A tryptophan set in a loop is the most distinctive residue of this site, which also offers a tyrosine, charged side chains and accessible backbone groups. The target is a DUF3830 domain-containing protein from Actinomycetes, possibly just one domain of it, and the binder is a helical miniprotein of 92 residues. All structures here are computed, and every effect on binding is a prediction drawn from them rather than a measurement.

Target sequence: MIESSSRAEIRALWDSAWPAPVDRETAENATVLTLTILDTEFEIRLLAGPAPQTCAAVLQELPVTGYLVHAAWSGDVVRGLGPVDLGEVDATENATACCAPGDVVFSPEHRELSIIYGDNDMRMPTGPVFASVFGRIERKVGVLQQIGRDIRVFGTVPFTISR

Starting binder: MRREERIRAVRIFHNSLDEYIKNIAYLLRTGDYEVAELVIQDLKRQAKYYAQGDLFLEFAEFAEEKLRKGELTEEILMDYRREFRKKALERI

This is the structural model for those sequences.
């Protein structure tokens, strides 16, 4: 017996087996936040379409202040020291364990804000961590990478995310 | 646990201990003792995620005690780094 499957049917089977790719396209009119690490400012463009609840929570909790430490497990990743309270955000949005340089992400399970500056595999000792990609740093990524490498070597630095 | 998983767990322990020691030592050097305390409290929170979390907690409690007495130094951290790495290897 020969049964033909439409291309749409085949795509639907694969889409159900593979989560959709993370959406990183930033709109020209995206809300832009300022990330300050020591004396250096970066623009975070919010991904409000793909990660609406996370973006809304970030906006409600501004300014977000604290300290960045290097994430020992995850590769080229710095994270907020201690839990970052983004209110009632409990579910992931636009999530992945394999982030891209310039991703700004939040793990609801661990209440953890992270900034990705290079090669990574988001992990805790218990296994992969799927974090919501809610923001993008698209300018000065080379400077971000140097700062991330410096944090790894020299330790903890203050940061602020503001309007 | 398989042998390669045990080796990986020890590598994870060593790398993470080094990262915490580097952070604490830097903050001691800059005189940011309150932030150093926050790093130690973060280690205590993270300990539960490690296969050898009891060693992390032991280290964190030692560092906390010394820091609060004004006795924690980079040299003491490096001495304990060597000791705790040996403890982790002995558990393989």
């Amino acid at each position: 017996m020969i049964e033909s499957s439409s291309r749409a049917e085949i795509r639907a089977l694969w889409d159900s087996a593979w989560p959709a790719p993370v959406d990183r396209e930033t709109a020209e009119n995206a809300t832009v936040l300022t990330l300050t690490i020591l004396d250096t400012e970066f623009e975070i463009r919010l991904l409000a379409g793909p990660a609406p609840q996370t973006c809304a929570a970030v906006l409600q909790e501004l300014p977000v202040t604290g300290y960045l430490v290097h994430a020992a497990w995850s590769g080229d990743v710095v994270r907020g020291l201690g839990p970052v309270d983004l209110g009632e955000v409990d579910a992931t949005e636009n999530a992945t364990a394999c982030c891209a340089p310039g991703d700004v992400v939040f793990s609801p399970e661990h209440r953890e804000l992270s900034i990705i500056y290079g090669d990574n595999d988001m992990r805790m000792p218990t296994g992969p961590v799927f974090a919501s990609v809610f923001g993008r740093i698209e300018r000065k990524v080379g400077v971000l990478q140097q700062i991330g490498r410096d944090i790894r070597v020299f330790g903890t630095v203050p940061f602020t995310i503001s309007r | 646990m398989r042998r390669e998983e045990r080796i990986r767990a020890v590598r994870i322990f060593h790398n993470s201990l080094d990262e915490y020691i580097k952070n604490i030592a830097y903050l001691l050097r800059t005189g940011d003792y309150e932030v150093a305390e926050l790093v130690i409290q973060d280690l205590k929170r993270q300990a539960k995620y490690y296969a050898q979390g009891d060693l992390f907690l032991e280290f964190a409690e030692f560092a906390e005690e010394k820091l609060r007495k004004g006795e924690l130094t980079e040299e003491i951290l490096m001495d304990y780094r060597r000791e705790f790495r040996k403890k982790a290897l002995e558990r393989i």

The binder faces the target with helix 1, helix 2 and the loop that follows. Each mutant is made from, and compared with, the parent sequence, meaning the best design so far. Edits are always in the binder.

## Mutant 1: N23S/Y49W

After N23S/Y49W, does predicted binding to the target go down?

Result: Yes, it goes down. In the parent sequence, N23 on helix 1 only grazes the target around V69 and G155, while Y49 on helix 2 rests against the target's H110 and M124. Serine shortens the first side chain, and tryptophan may be too bulky for the second site. The mutant cannot be placed reliably on the target, so its contacts are unknown. Neither edit is kept.

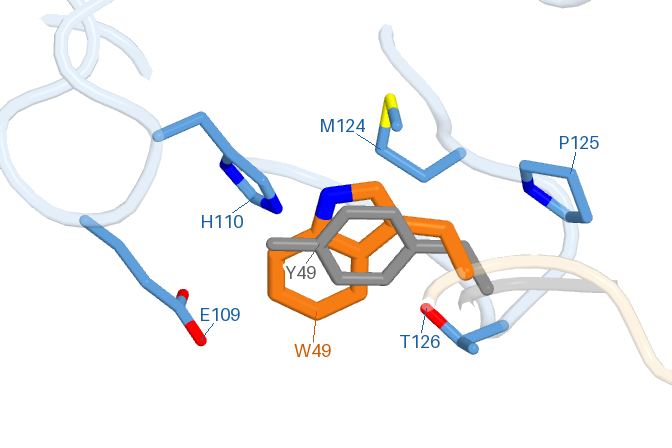
Y49W beside target residues H110 and M124, with the old side chain gray, the new one orange and the target's residues blue. The close-ups each come from a single predicted structure, whose polar contacts are dashed; a bond that most other predictions lack is treated as absent in the text.

## Mutant 2: K22R/Y50K

What does K22R/Y50K do to the interaction with the target?

Result: It is predicted to loosen it. The binder's K22, on helix 1, lightly touches the target's R152 and V153. Its loop residue Y50 hydrogen-bonds to the target's W73 and lies against P125. Arginine keeps the charge at 22, but lysine at 50 gives up a flat ring well suited to covering proline. That is a plausible cost, though the mutant's pose is too uncertain to show it. The parent sequence stays.

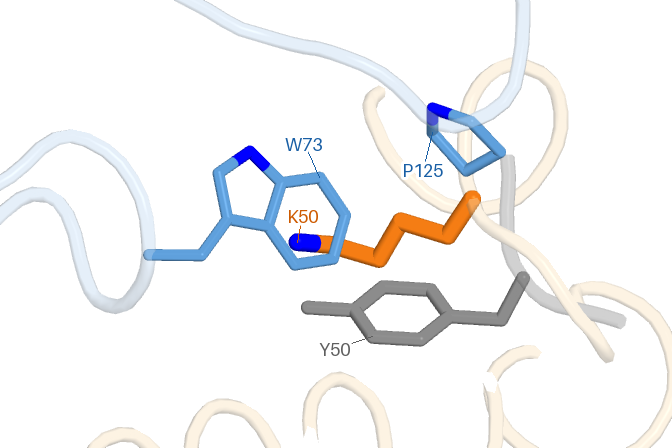
Y50K with target residues W73 and P125.

## Mutant 3: D42Q/Y50L

What consequence does D42Q/Y50L have for binding?

Result: Predicted binding becomes much weaker. D42 on helix 2 forms a salt bridge with the target's R79, packs against L81 and hydrogen-bonds to the backbone of G82. Glutamine lacks the charge for that bridge, and leucine at 50 has neither tyrosine's ring nor its hydroxyl. No dependable pose emerges, and either loss could be responsible. Both edits are dropped.

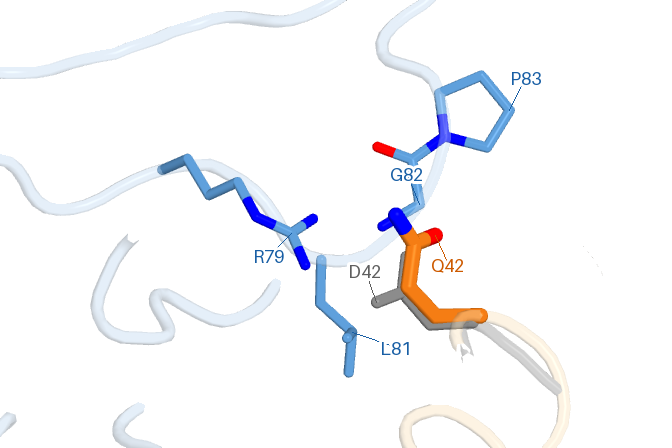
D42Q, laid onto the earlier design's pose, with target residues R79, L81, G82 and P83.

## Mutant 4: I12V/D42E

What is the binding verdict on I12V/D42E?

Result: Unfavorable, with weaker binding predicted. I12 on helix 1 leans on the target's W73, and valine offers that ring less surface. Glutamate keeps the charge of D42 but carries it one carbon farther out, which may make it hard to meet both R79 and the G82 backbone of the target. These remain inferences, since the mutant's placement is uncertain. The parent sequence is unchanged.

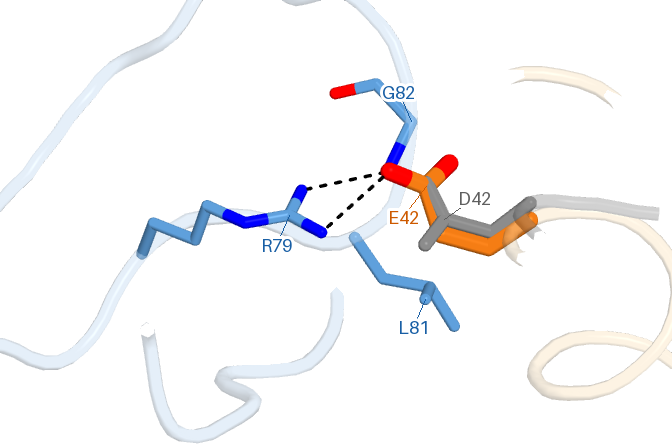
D42E with target residues R79, L81 and G82.

## Mutant 5: I12V/K22H

True or false: relative to the parent sequence, I12V/K22H would favor binding?

Result: False; it is predicted to disfavor binding. Valine again trims the side chain facing the target's W73, while histidine puts a shorter, mostly neutral ring near its R152 and V153. There is no trustworthy pose to inspect. Appearing in this mutant and the previous one makes I12V suspect, but it is never tested alone. Neither edit is retained.

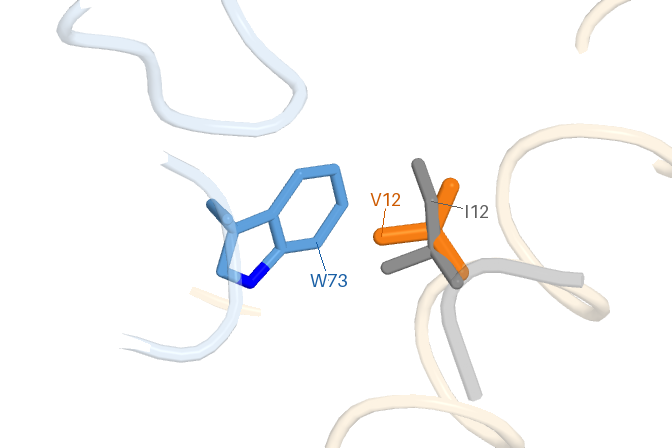
I12V with target residue W73.

## Mutant 6: L27N/Q46K

After L27N/Q46K, does predicted binding go down?

Result: No, it goes up by a large margin. On helix 1, L27 simply packs against the target's T156, whereas N27 hydrogen-bonds to it. On helix 2, Q46 only skims the target's R79, E112 and M124. K46 forms a salt bridge with E112 and lays its hydrocarbon stem against M124, although it also brings a positive charge near R79. The binder's L38 additionally picks up the target's L81.

The new polar pairings probably outweigh the repulsion, but their shares cannot be separated. This mutant becomes the parent sequence.

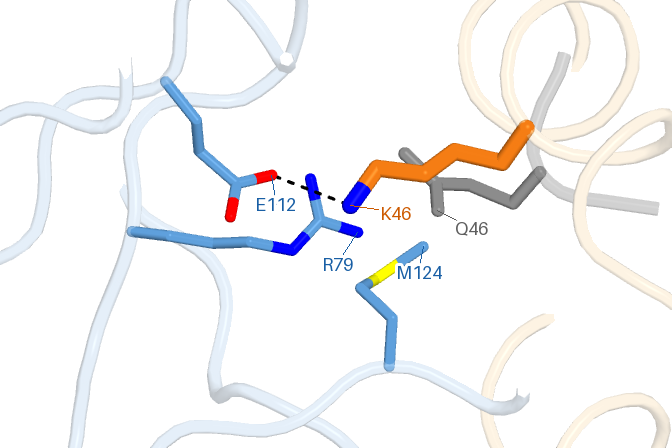
Q46K with target residues R79, E112 and M124.

## Mutant 7: R8V/Y20W/K22Y/N23L

What does R8V/Y20W/K22Y/N23L do to the interaction?

Result: It loosens the predicted interaction greatly. All four edits lie on helix 1. V8 removes a positive charge near the target's R123 and makes no lasting contact. W20 loses the hydrogen bond from Y20 to the target's R79. At 22, the bond to the target's backbone shifts from R152 to V153, and L23 packs against G155, which N23 only brushes.

The binder's Y26 and V35 also gain contacts, with the target's F154 backbone and T156 respectively. Such gains evidently do not compensate, perhaps because the bonds to R79 and R152 matter more. The edits are discarded.

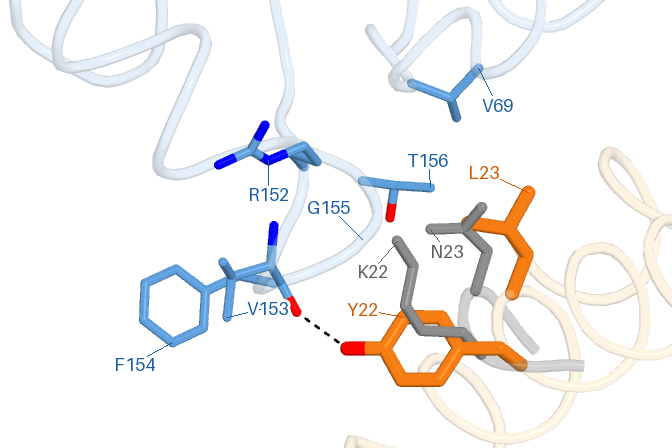
N23L and K22Y with target residues V69, R152, V153 and G155.

## Mutant 8: N15Q/Y20L/N23H/L38I

What consequence does N15Q/Y20L/N23H/L38I have for binding?

Result: Binding is expected to become much weaker. On helix 1, N15 and N23 touch the target only lightly, near A72 and V69 respectively, and both are enlarged. Leucine at 20 cannot reproduce tyrosine's hydrogen bond to the target's R79. On helix 2, isoleucine reshapes a side chain that packs against the target's Y67 and L81. Without a reliable pose, the loss cannot be traced to one edit. None is kept.

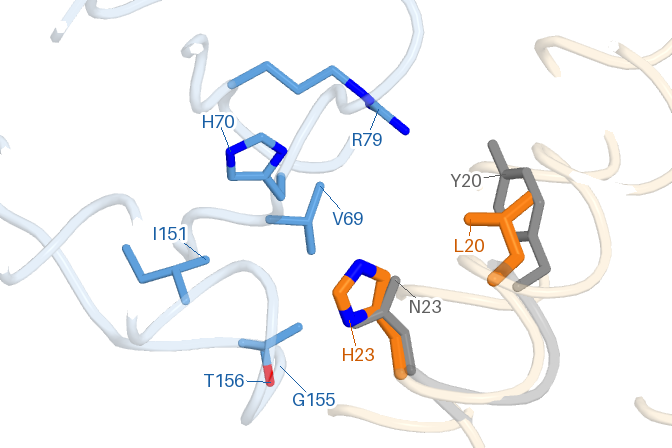
N23H and Y20L with target residues V69, R79, G155 and T156.

## Mutant 9: N27Y/Y50A

What is the binding verdict on N27Y/Y50A?

Result: Strongly unfavorable, with much weaker predicted binding. Tyrosine puts a large ring where the compact N27 hydrogen-bonds to the target's T156, and alanine removes the ring that covers its P125. Crowding at one site and a gap at the other are both plausible, though the mutant's position on the target is unresolved. The parent sequence stands.

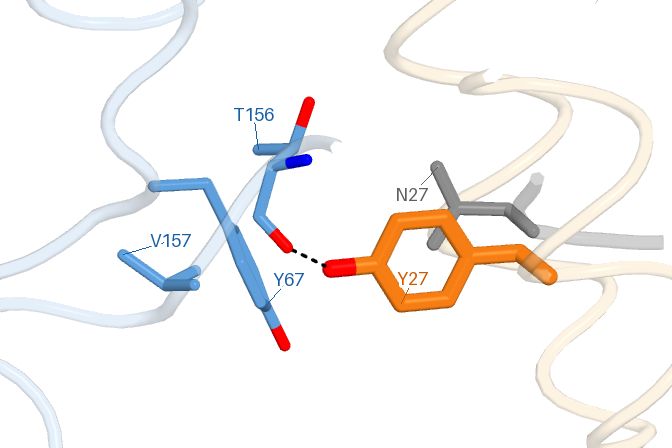
N27Y with target residues Y67, T156 and V157.

## Mutant 10: N15W/S16V/V39T/R45I

True or false: N15W/S16V/V39T/R45I would favor binding?

Result: False; the prediction is weaker binding. On helix 1, W15 packs against the target's A72 and W73, where N15 merely grazes A72, but V16 replaces serine's hydrogen bond to W73 with nonpolar contact. On helix 2, the more polar T39 hardly reaches the target's L81, against which V39 packs. I45 avoids arginine's repulsion with the target's R79 and keeps P83, but loses G82.

Contact with the target's P125 also passes from the binder's I12 to F13. Poorer packing along helix 2 may offset the gain at 15. The mutant is set aside.

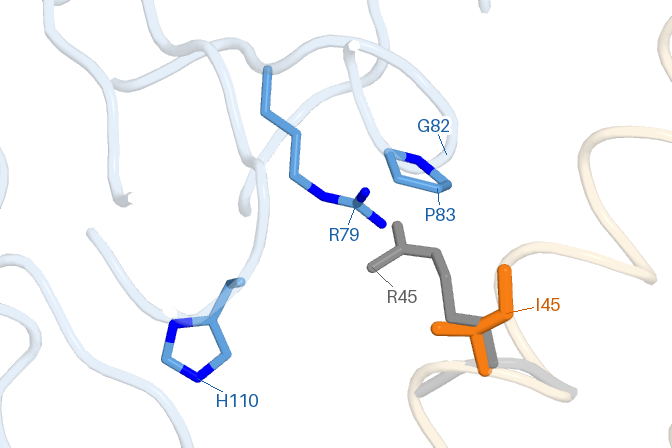
R45I with target residues R79, G82 and P83.

## Mutant 11: N15H/S16G/F62K/R68D

After N15H/S16G/F62K/R68D, does predicted binding go down?

Result: No, it goes up instead. H15 turns a glancing contact into a hydrogen bond with the backbone of the target's A72, plus packing against W73. Histidine suits a spot that offers both a polar group and an aromatic face. G16 gives up serine's bond to W73 but may leave room for a closer fit, and the binder's E19 now rests on A72.

Positions 62 and 68, on helix 3, make no sustained target contact before or after, although indirect effects are possible. All four edits enter the parent sequence.

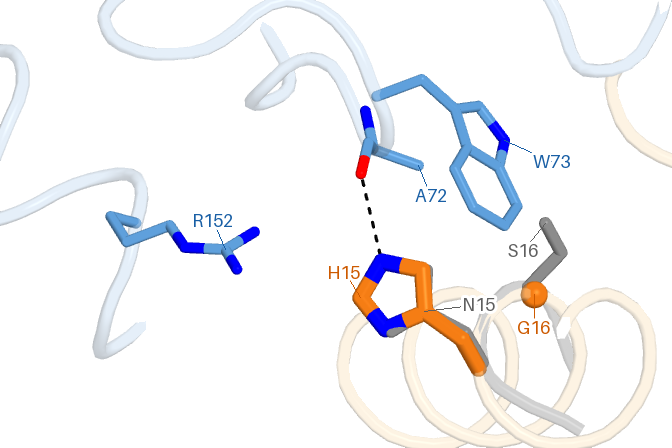
N15H and S16G with target residues A72, W73 and R152.

## Mutant 12: I12M/G16S/E19I/Y20N

What does I12M/G16S/E19I/Y20N do to the interaction?

Result: It is predicted to loosen it. M12 preserves isoleucine's packing against the target's W73 and P125, and the restored S16 only brushes A72 and W73. I19 still meets A72 but loses glutamate's salt bridge to the target's R152. The shorter N20 no longer bonds to R79. Losing these links to the target's arginines is the likeliest explanation, even though the binder's K46 now packs against R79. Nothing is carried forward.

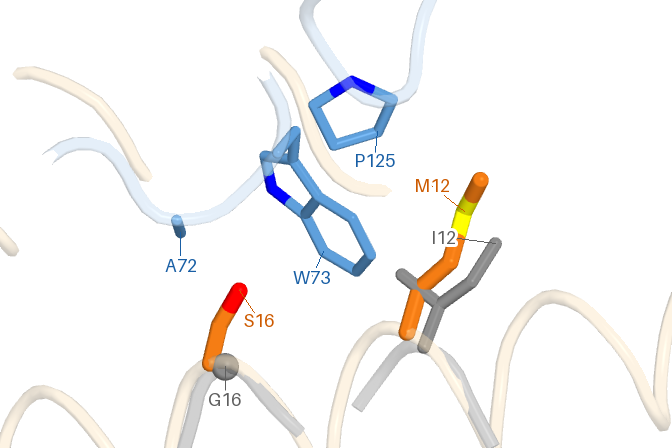
I12M and G16S with target residues A72, W73 and P125.

## Mutant 13: R2S/K86R

What consequence does R2S/K86R have for binding?

Result: Essentially none; predicted binding is about the same. Position 2 lies in the binder's opening loop and position 86 on helix 4. Neither holds a contact with the target in either form, which fits the outcome. The parent sequence is retained.

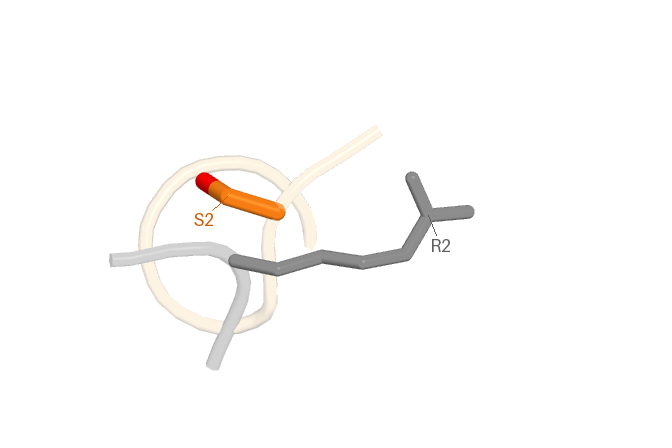
R2S, with no target residue close enough to be drawn.

## Mutant 14: Y26K/K46R

What is the binding verdict on Y26K/K46R?

Result: Indifferent, with no real change predicted. On helix 1, Y26 lies against the target's F154 and G155, whereas K26 hydrogen-bonds to the backbone of T156. The binder's N23 also engages T156, while E19 lets go of A72. R46 preserves lysine's salt bridge to the target's E112 and its packing on M124, and adds packing against the like-charged R79. Gains and losses appear to balance, and the edits are not adopted.

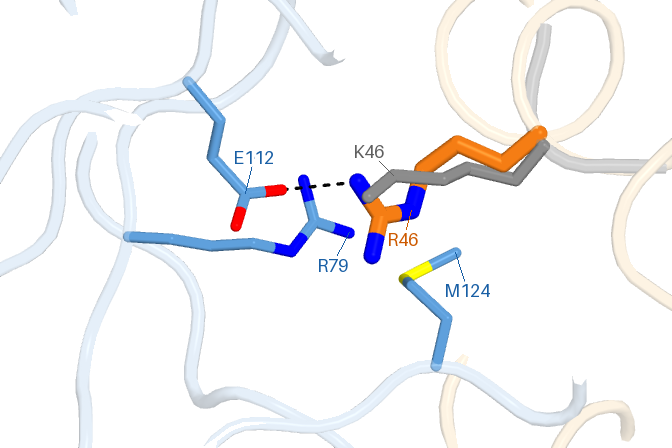
K46R with target residues R79, E112 and M124.

## Mutant 15: K22Y/L38I

True or false: K22Y/L38I would favor binding?

Result: False; it is predicted to disfavor binding strongly. K22 hydrogen-bonds to the backbone of the target's R152, despite their like charges. Y22 instead bonds to and packs against V153, and the binder's Y26 gains a bond to the F154 backbone, as in mutant 7. I38 keeps leucine's contacts with the target's Y67 and L81.

The contacts do not explain so large a drop. Each edit has already appeared in a much poorer mutant, so neither can be singled out, and both are dropped.

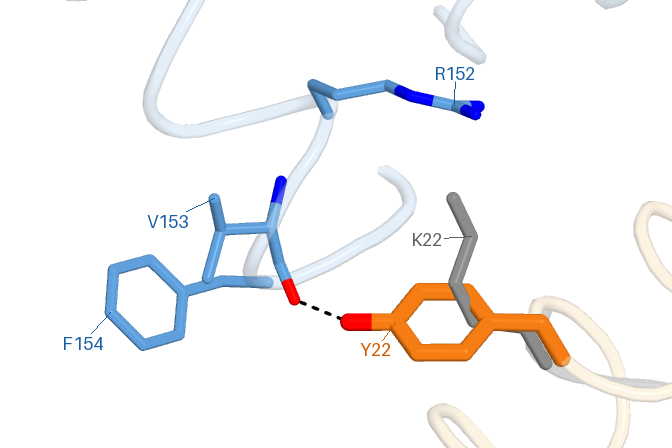
K22Y with target residues R152, V153 and F154.

## Mutant 16: F56L/L57I

After F56L/L57I, does predicted binding go down?

Result: No, it goes up. Both positions are on helix 3, and neither the old nor the new side chains stay in touch with the target. Interface contacts therefore do not account for the gain. These hydrophobic swaps might adjust how the binder's helices fit together. The mutant becomes the parent sequence.

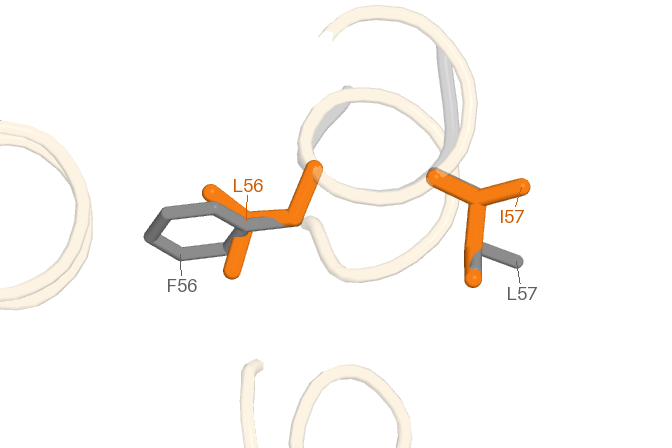
F56L and L57I, with no target residue close enough to be drawn.

## Mutant 17: I12V/H15T/Y26R/R45K

What does I12V/H15T/Y26R/R45K do to the interaction?

Result: It loosens the predicted interaction sharply. V12 still packs against the target's W73 and P125. T15 keeps W73 but loses histidine's bond to the A72 backbone. R26 bonds to the backbone of the target's R152 and V153 and packs against V153 and F154, giving up G155. K45 only skims the target's G82, where R45 covers G82 and P83. The losses at 15 and 45 may outweigh the new bonds at 26. The parent sequence stays.

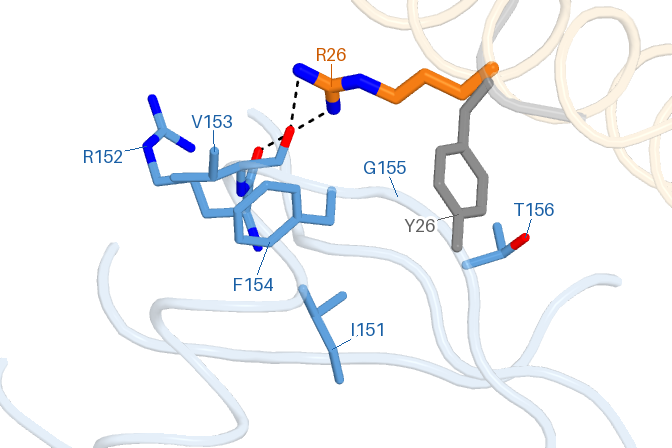
Y26R with target residues R152, V153, F154 and G155.

## The best design and what the target wants

Mutant 16 is the best design overall, carrying N15H/S16G/L27N/Q46K/F56L/L57I/F62K/R68D. Its modelled interface is confident, and it is predicted to bind far better than the starting binder.

Final binder: MRREERIRAVRIFHHGLDEYIKNIAYNLRTGDYEVAELVIQDLKRKAKYYAQGDLLIEFAEKAEEKLDKGELTEEILMDYRREFRKKALERI

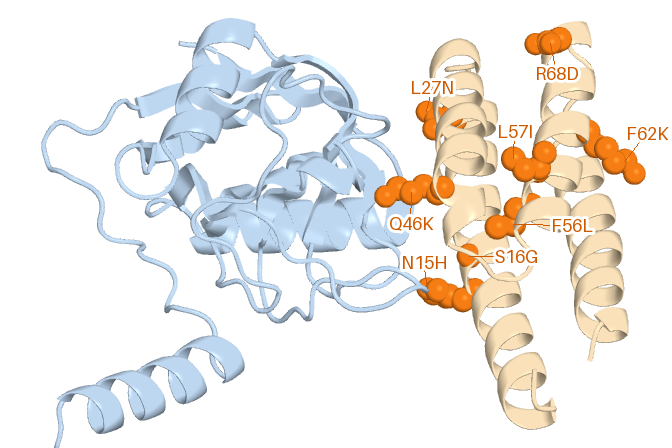
The whole final complex, with the target pale blue, the binder pale orange and the side chains that differ from the start as orange spheres.

Because edits always come in groups, preferences at single positions are inferences. Around the target's W73, the predictions favor enclosure by the binder's I12, H15 and Y50, with a small residue at 16. H15 also bonds to the target's A72 backbone, while I12 and Y50 cover P125.

At the target's charged patch, they favor the binder's short, acidic D42 and the hydroxyl of Y20 facing R79, with a long positive side chain, lysine or possibly arginine, at 46 for E112. Along the target's R152 to T156, they favor the binder's E19, K22 and N23 and a compact hydrogen-bonding N27, while 26 appears to tolerate lysine as well as tyrosine. The binder's V35, L38 and V39 supply nonpolar packing against the target's Y67 and L81, R45 covers G82 and P83, and Y49 meets H110 and M124.

The predictions count against mutants that replace Y20, K22, D42 or Y50, put valine at 12 or isoleucine at 38, or shorten R45. Extra contacts alone do not ensure a better prediction, and edits away from the interface can still shift it.